# Fitting a Helical Minibinder to a VOC Domain-Containing Protein

A surface that mixes hydrophobic side chains with acidic ones poses a chemical problem: a binder must cover the nonpolar groups without leaving nearby carboxylates deprived of both water and polar partners. The site on this target, a VOC domain-containing protein, presented such a mixture, mostly on helices and loops.

Target sequence: MIEALHHIQIAMPKGQEDIARDFYCGILGFVEVPKPDVLQGRGGVWFEAGQVRLHLGVEDPFVPAKKAHPGFQVASLDKVVRELRAHDLEVSGGDDLPDLKRVYIADPFGNRIELLELL

The starting design was a helical minibinder of 68 residues: EDEEEEELAEEAEKEYEELKEEIKKLGPKASYLIPLAKFIYRRYKRRRDYKGALKAFRRLAKDVRERQ

In silico complex, binder last:
Amino acid sequence: MIEALHHIQIAMPKGQEDIARDFYCGILGFVEVPKPDVLQGRGGVWFEAGQVRLHLGVEDPFVPAKKAHPGFQVASLDKVVRELRAHDLEVSGGDDLPDLKRVYIADPFGNRIELLELL
Amino acid sequence: EDEEEEELAEEAEKEYEELKEEIKKLGPKASYLIPLAKFIYRRYKRRRDYKGALKAFRRLAKDVRERQ
Repeated sequence: MIEALHHIQIAMPKGQEDIARDFYCGILGFVEVPKPDVLQGRGGVWFEAGQVRLHLGVEDPFVPAKKAHPGFQVASLDKVVRELRAHDLEVSGGDDLPDLKRVYIADPFGNRIELLELL
Repeated sequence: EDEEEEELAEEAEKEYEELKEEIKKLGPKASYLIPLAKFIYRRYKRRRDYKGALKAFRRLAKDVRERQ
């Protein structure tokens, strides 16, 4: 049946691909990957980091999800939080779980992103 | 040169604050535009690219005014 997560898609506003690149590549360290030619007229942008495949798809009108969010694993949460704060990003603490620690940030569009380190 | 940059910085901050107030008047459905405006302001301010900030704010303000 289901064997793996292939990719995650979140929404973005029309025309804001450069802002998405500034955040996901410039701050979070993703690399942009090309979209297939058949999708080139739709806007949006695709990113990868390690085994993570992240798609930002245009939704017009755009409203960020209130609760749905991706959780990204990082090697060192403390180092990542310092980097995020150096970029003037607000970092919200979440309740730690027995097997991980985590924080929340928002992308430029208000999408919630969870960042976590396995303990 | 320094006076021109300071004037642009003051103008960018004023337009940023005005844009936030315009967004608030649209109500909760438009509140997602606040994080976007904030990200734009911080990135351009860090780069000292105040002309870029003003251009981006005016584009966003046009979009705000076109919404109900």

Every structure and outcome described here was predicted by computation, and none was measured. Each mutant was compared with the parent sequence, meaning the best design up to that point.

## 1. R46→A

With R46→A in helix 2, the binder was predicted to bind about as strongly as the parent sequence. Neither could be placed reliably on the target, so no contacts explained the result. Arginine was retained.

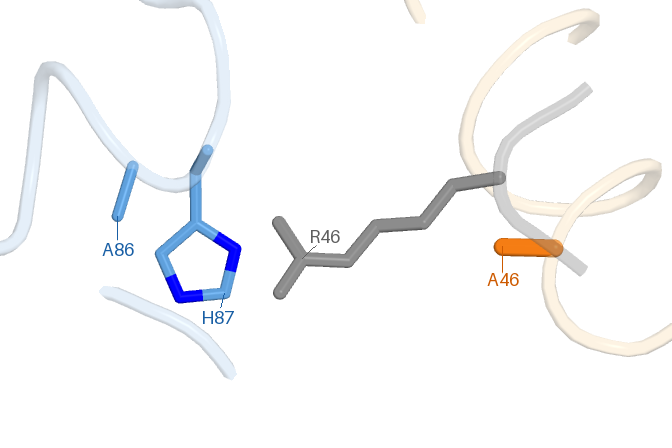
R46→A near target A86 and H87, with the old side chain gray, the new one orange and target residues blue. Dashes in these pictures mark polar contacts in a single prediction; the text counts only contacts that most of the models share.

## 2. I40→W

I40→W, also in helix 2, gave a worse predicted binder. The binding arrangement was uncertain both before and after, leaving the cost of the bulkier side chain unexplained. Isoleucine stayed.

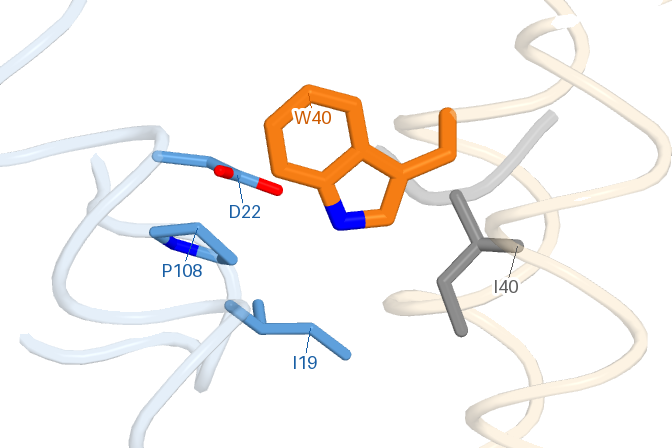
I40→W with target I19, D22 and P108.

## 3. P35→V

Applied to helix 2, P35→V yielded a binder predicted to be tighter. The design now had a defined position on the target, although V35 only grazed target D107, P108, F109 and G110. Proline lacks the amide hydrogen needed for helical hydrogen bonding, so the gain may have come from a more regular helix. This mutant became the parent sequence.

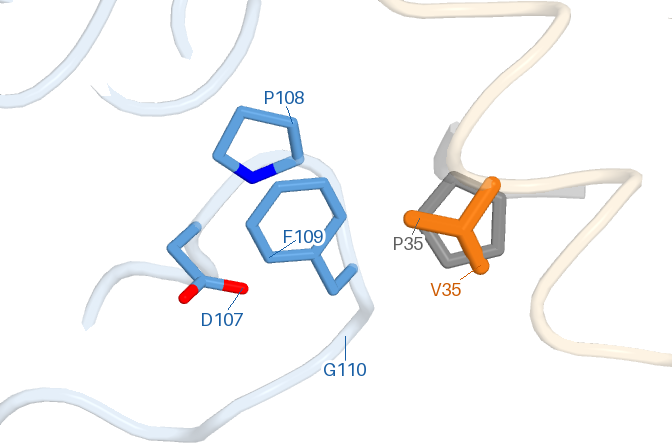
P35→V beside target D107, P108, F109 and G110.

## 4. R43→F

Judged against the parent sequence, the R43→F mutant had a firmer predicted hold. In helix 2, arginine had formed a salt bridge with target D22 and rested against target I27; phenylalanine lay against both.

Elsewhere, target D22 gained packing from binder F39 and a hydrogen bond from binder Y44, while salt bridges from binder R42 to target E90 and binder R46 to target D88 disappeared. Closer fitting around the target helix apparently outweighed the lost ion pairs. The replacement was carried forward.

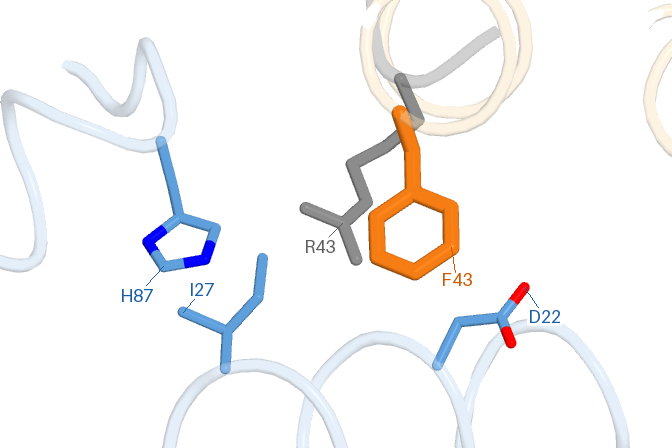
R43→F with target D22, I27 and H87.

## 5. A56→Y

The A56→Y mutant was predicted to bind far more strongly than the parent sequence. From helix 3, alanine had scarcely reached target I19. Tyrosine packed against target D18 and I19 and hydrogen-bonded to D18. A ring tipped with a hydroxyl plausibly suited this pairing of nonpolar and acidic neighbors. Y56 joined V35 and F43 in the parent sequence.

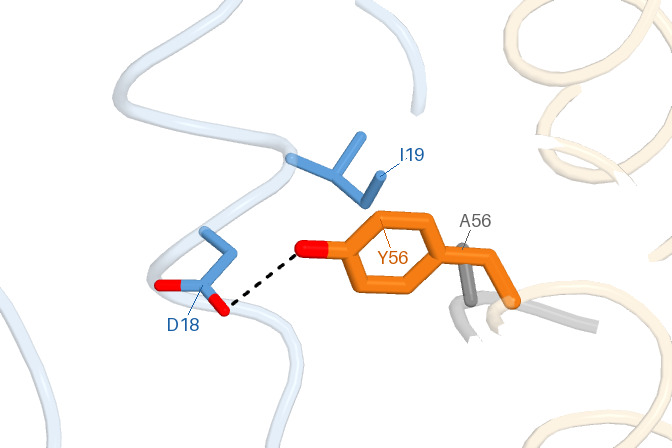
A56→Y beside target D18 and I19.

## 6. K29→R

K29→R brought essentially no change in predicted binding. At this helix 2 position, both positive side chains merely brushed target F62 and V63, consistent with a peripheral role. Lysine was kept.

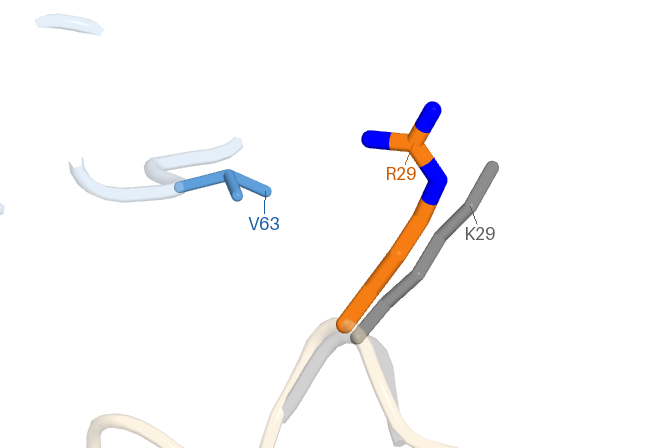
K29→R near target V63.

## 7. F43→W

Introducing F43→W yielded a far looser binder in the prediction. Phenylalanine had fitted against target D22 and I27, whereas the mutant had no dependable placement. The broad indole may have overfilled a space that accepted a phenyl ring or a flexible arginine. F43 remained.

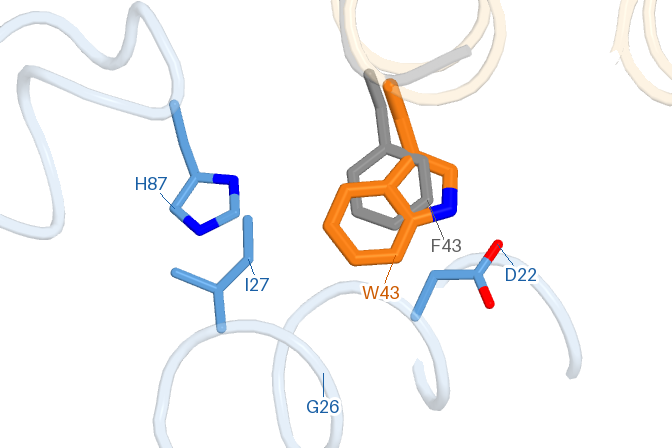
F43→W with target D22, G26, I27 and H87.

## 8. R46→V

Relative to the parent sequence, the computed hold of R46→V was far looser, and arginine stayed. In the current parent, R46 lay against target A86 and H87, hydrogen-bonded to the A86 backbone and again formed a salt bridge with target D88. Valine only skimmed these residues, probably lacking both reach and charge. Alanine had been tolerated here earlier, but in a design with no defined interface to lose.

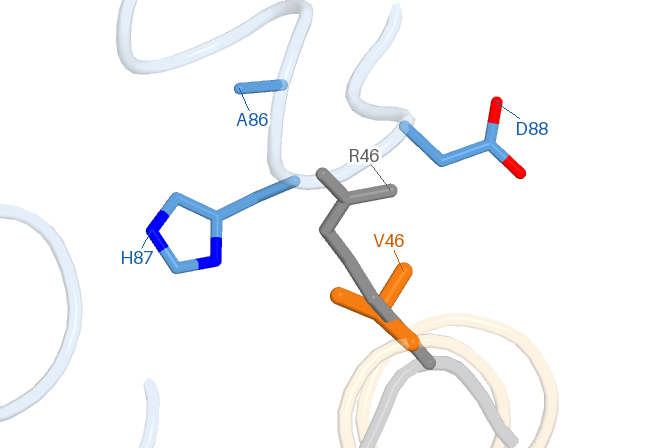
R46→V beside target A86, H87 and D88.

## 9. F39→T

With F39→T, the binder was expected to bind far more weakly than the parent sequence. From helix 2, F39 had nestled among target I19, D22, F23, I27, L89 and P108, a largely hydrophobic patch. The mutant sat differently, with threonine against target F109. Threonine was presumably too small to anchor the original arrangement, and it was not adopted.

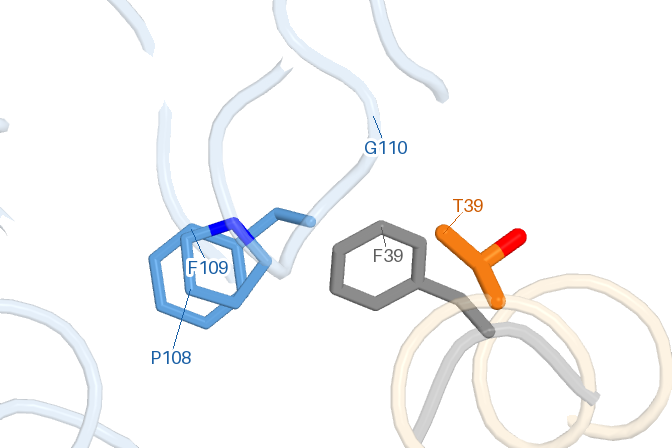
F39→T with target P108, F109 and G110, the old binder overlaid on the new pose.

## 10. R46→I

R46→I made a much worse predicted binder. Isoleucine still packed against target H87 and D88 but lost arginine's hydrogen bond to the target A86 backbone and its salt bridge. A new bridge from binder R42 to target D88 did not compensate. As with valine, nonpolar contact seemed a poor substitute for arginine's polar interactions, and R46 was retained.

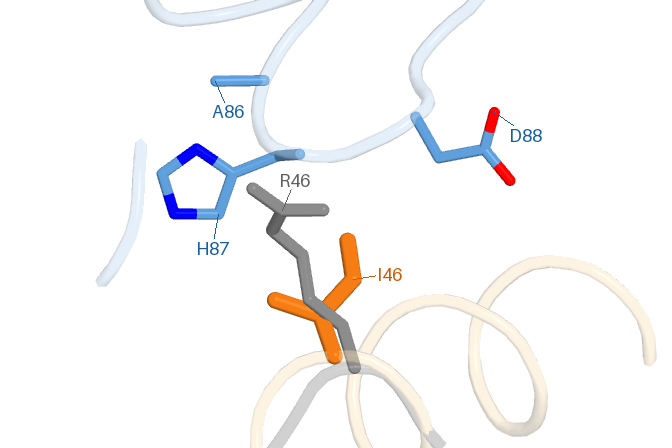
R46→I beside target A86, H87 and D88.

## 11. F39→S

Applied to the parent sequence, F39→S yielded far looser modelled binding. The binder again shifted, and serine hydrogen-bonded to the backbone of target P108 and G110. These bonds apparently could not repay the loss of the ring from the patch around target F23 and L89. The mutant was set aside.

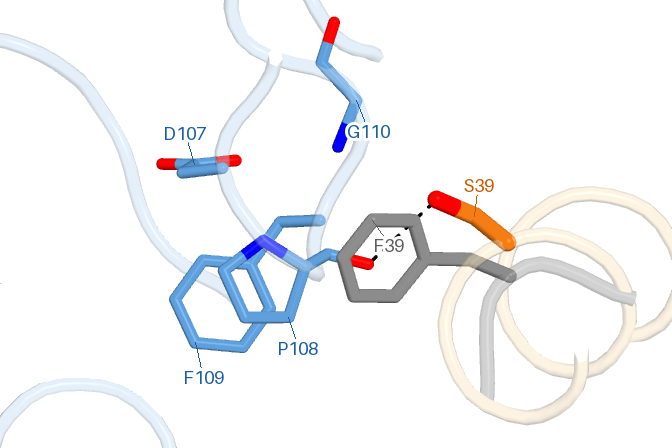
F39→S with target D107, P108, F109 and G110, the old binder overlaid on the new pose.

## 12. L60→V

Compared with the parent sequence, L60→V had a predicted hold neither appreciably firmer nor looser. Either side chain made only glancing contact from helix 3 to target Q16, so shortening it probably sacrificed little. Leucine stayed.

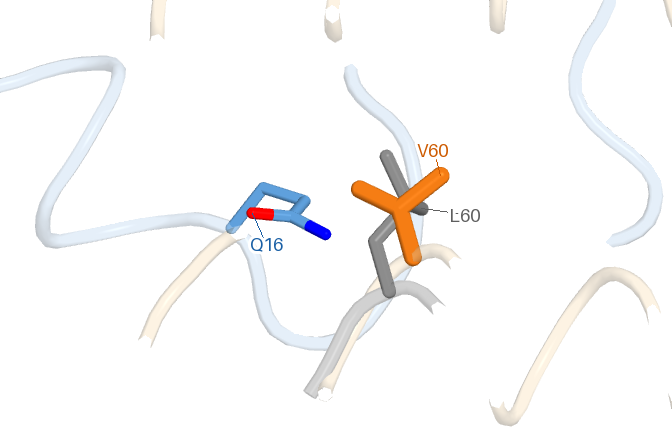
L60→V near target Q16.

## 13. F39→W

The F39→W mutant was computed to bind far more weakly than the parent sequence. Phenylalanine's seat in the hydrophobic patch gave way to an uncertain binding arrangement. Together with threonine and serine, tryptophan suggested that this position required a particular size and shape as well as nonpolar character. F39 was kept.

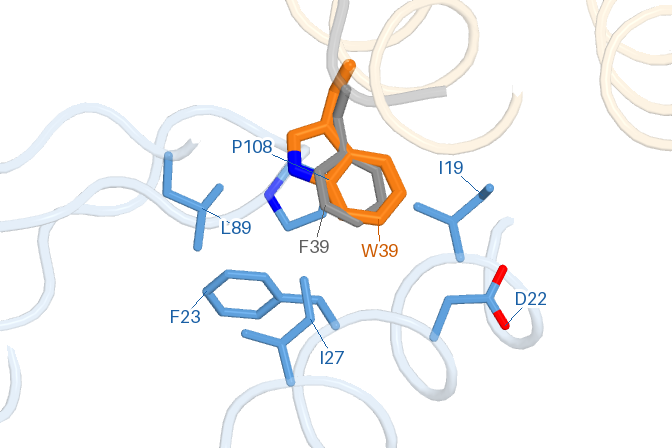
F39→W among target I19, D22, F23, I27, L89 and P108.

## 14. L36→Q

L36→Q in helix 2 produced a far worse predicted binder and was discarded. Leucine had pressed against target Q16, I19 and F109. Glutamine exchanged that packing for a hydrogen bond to target Q16, preserving the main-chain hydrogen bond with target P108.

Binder Y32 gained a hydrogen bond to the target F62 backbone and packing against target V63, while binder R59 bonded to the target G15 backbone. However, binder Y32 and I40 lost their packing against target P13 and I19, respectively. The added polar contacts seemed worth less than the hydrophobic fit they displaced.

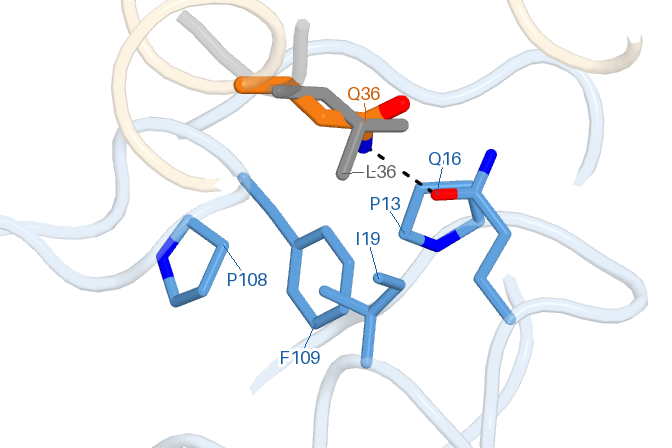
L36→Q with target P13, Q16, I19, P108 and F109.

## 15. Y16→F

Applied to helix 1, Y16→F yielded a binder predicted to be far looser, with no reliable position on the target. Binder Y16 had made no persistent target contact, so the interface did not explain the loss. Its hydroxyl may have supported the binder's own fold. Tyrosine remained.

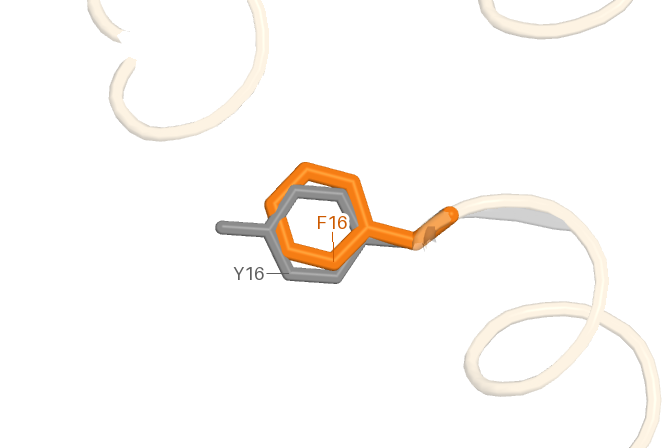
Y16→F, with the mutant overlaid on the earlier design's pose and no target residue close enough to draw.

## 16. Y32→Q

Judged against the parent sequence, the modelled hold of Y32→Q was much looser. From helix 2, tyrosine had lain against target P13, F62 and P64; with glutamine, no well-defined complex emerged. Aromatic rings pack favorably against proline and phenylalanine, a fit that an amide probably could not reproduce. Y32 was retained.

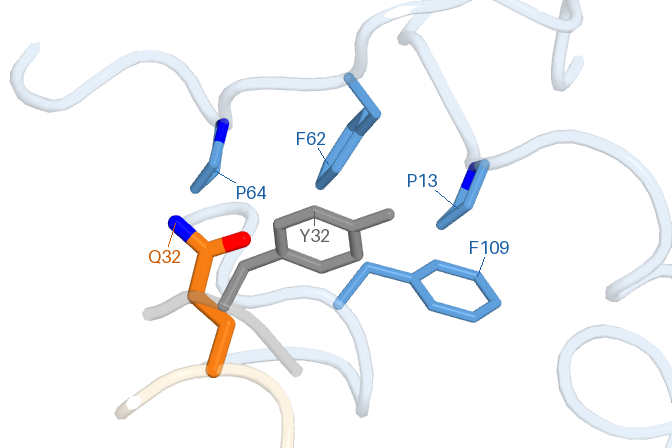
Y32→Q with target P13, F62, P64 and F109.

## 17. L36→Y

With L36→Y, the binder was predicted to bind far more weakly than the parent sequence. Leucine had fitted among target Q16, I19 and F109, but the mutant could not be placed with confidence. Tyrosine was perhaps too bulky where glutamine had been too polar, and leucine stayed.

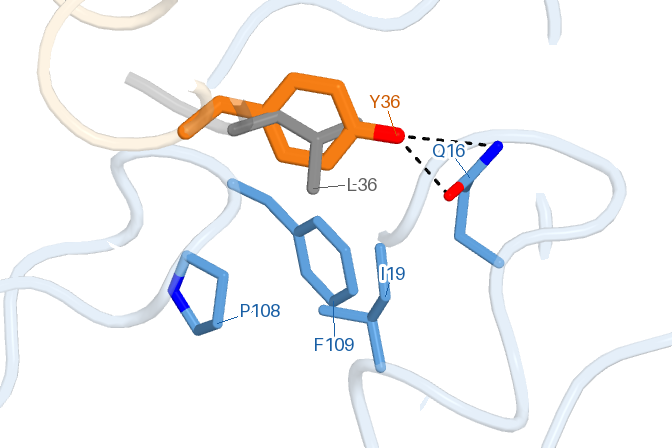
L36→Y with target Q16, I19, P108 and F109.

## What the target wants from a binder

The best design was mutant 5, which combined P35→V, R43→F and A56→Y. It had a confidently modelled interface and was predicted to bind far better than the starting design.

Final sequence: EDEEEEELAEEAEKEYEELKEEIKKLGPKASYLIVLAKFIYRFYKRRRDYKGALKYFRRLAKDVRERQ

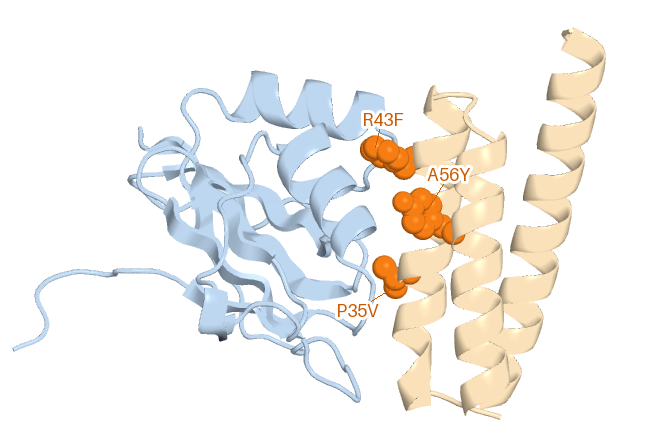
The final complex, with the target pale blue, the binder pale orange and side chains that differ from the start as orange spheres.

The predictions favored a nonpolar face along binder helix 2. Its center was F39, seated in the patch around target F23 and L89. Around it, the binder used an aromatic Y32 against the target's proline-bearing loops, aliphatic L36 and I40 against target I19, and the phenyl ring of F43 against target I27. Valine was preferred to proline at binder position 35.

The favored design also supplied partners for the acidic border. Binder Y56 combined packing with a hydrogen bond to target D18, and binder R46 offered a long, positive side chain to target A86, H87 and D88. Binder Y44 bonded to target D22, binder K38 to target E90 and binder R42 to the target D88 backbone, although these positions were never varied.

The predictions argued against tryptophan at binder positions 39, 40 and 43, small polar residues at 39, glutamine at 32 or 36, tyrosine at 36, and branched nonpolar residues at 46. They also favored keeping the hydroxyl of binder Y16, even though it lay away from the interface.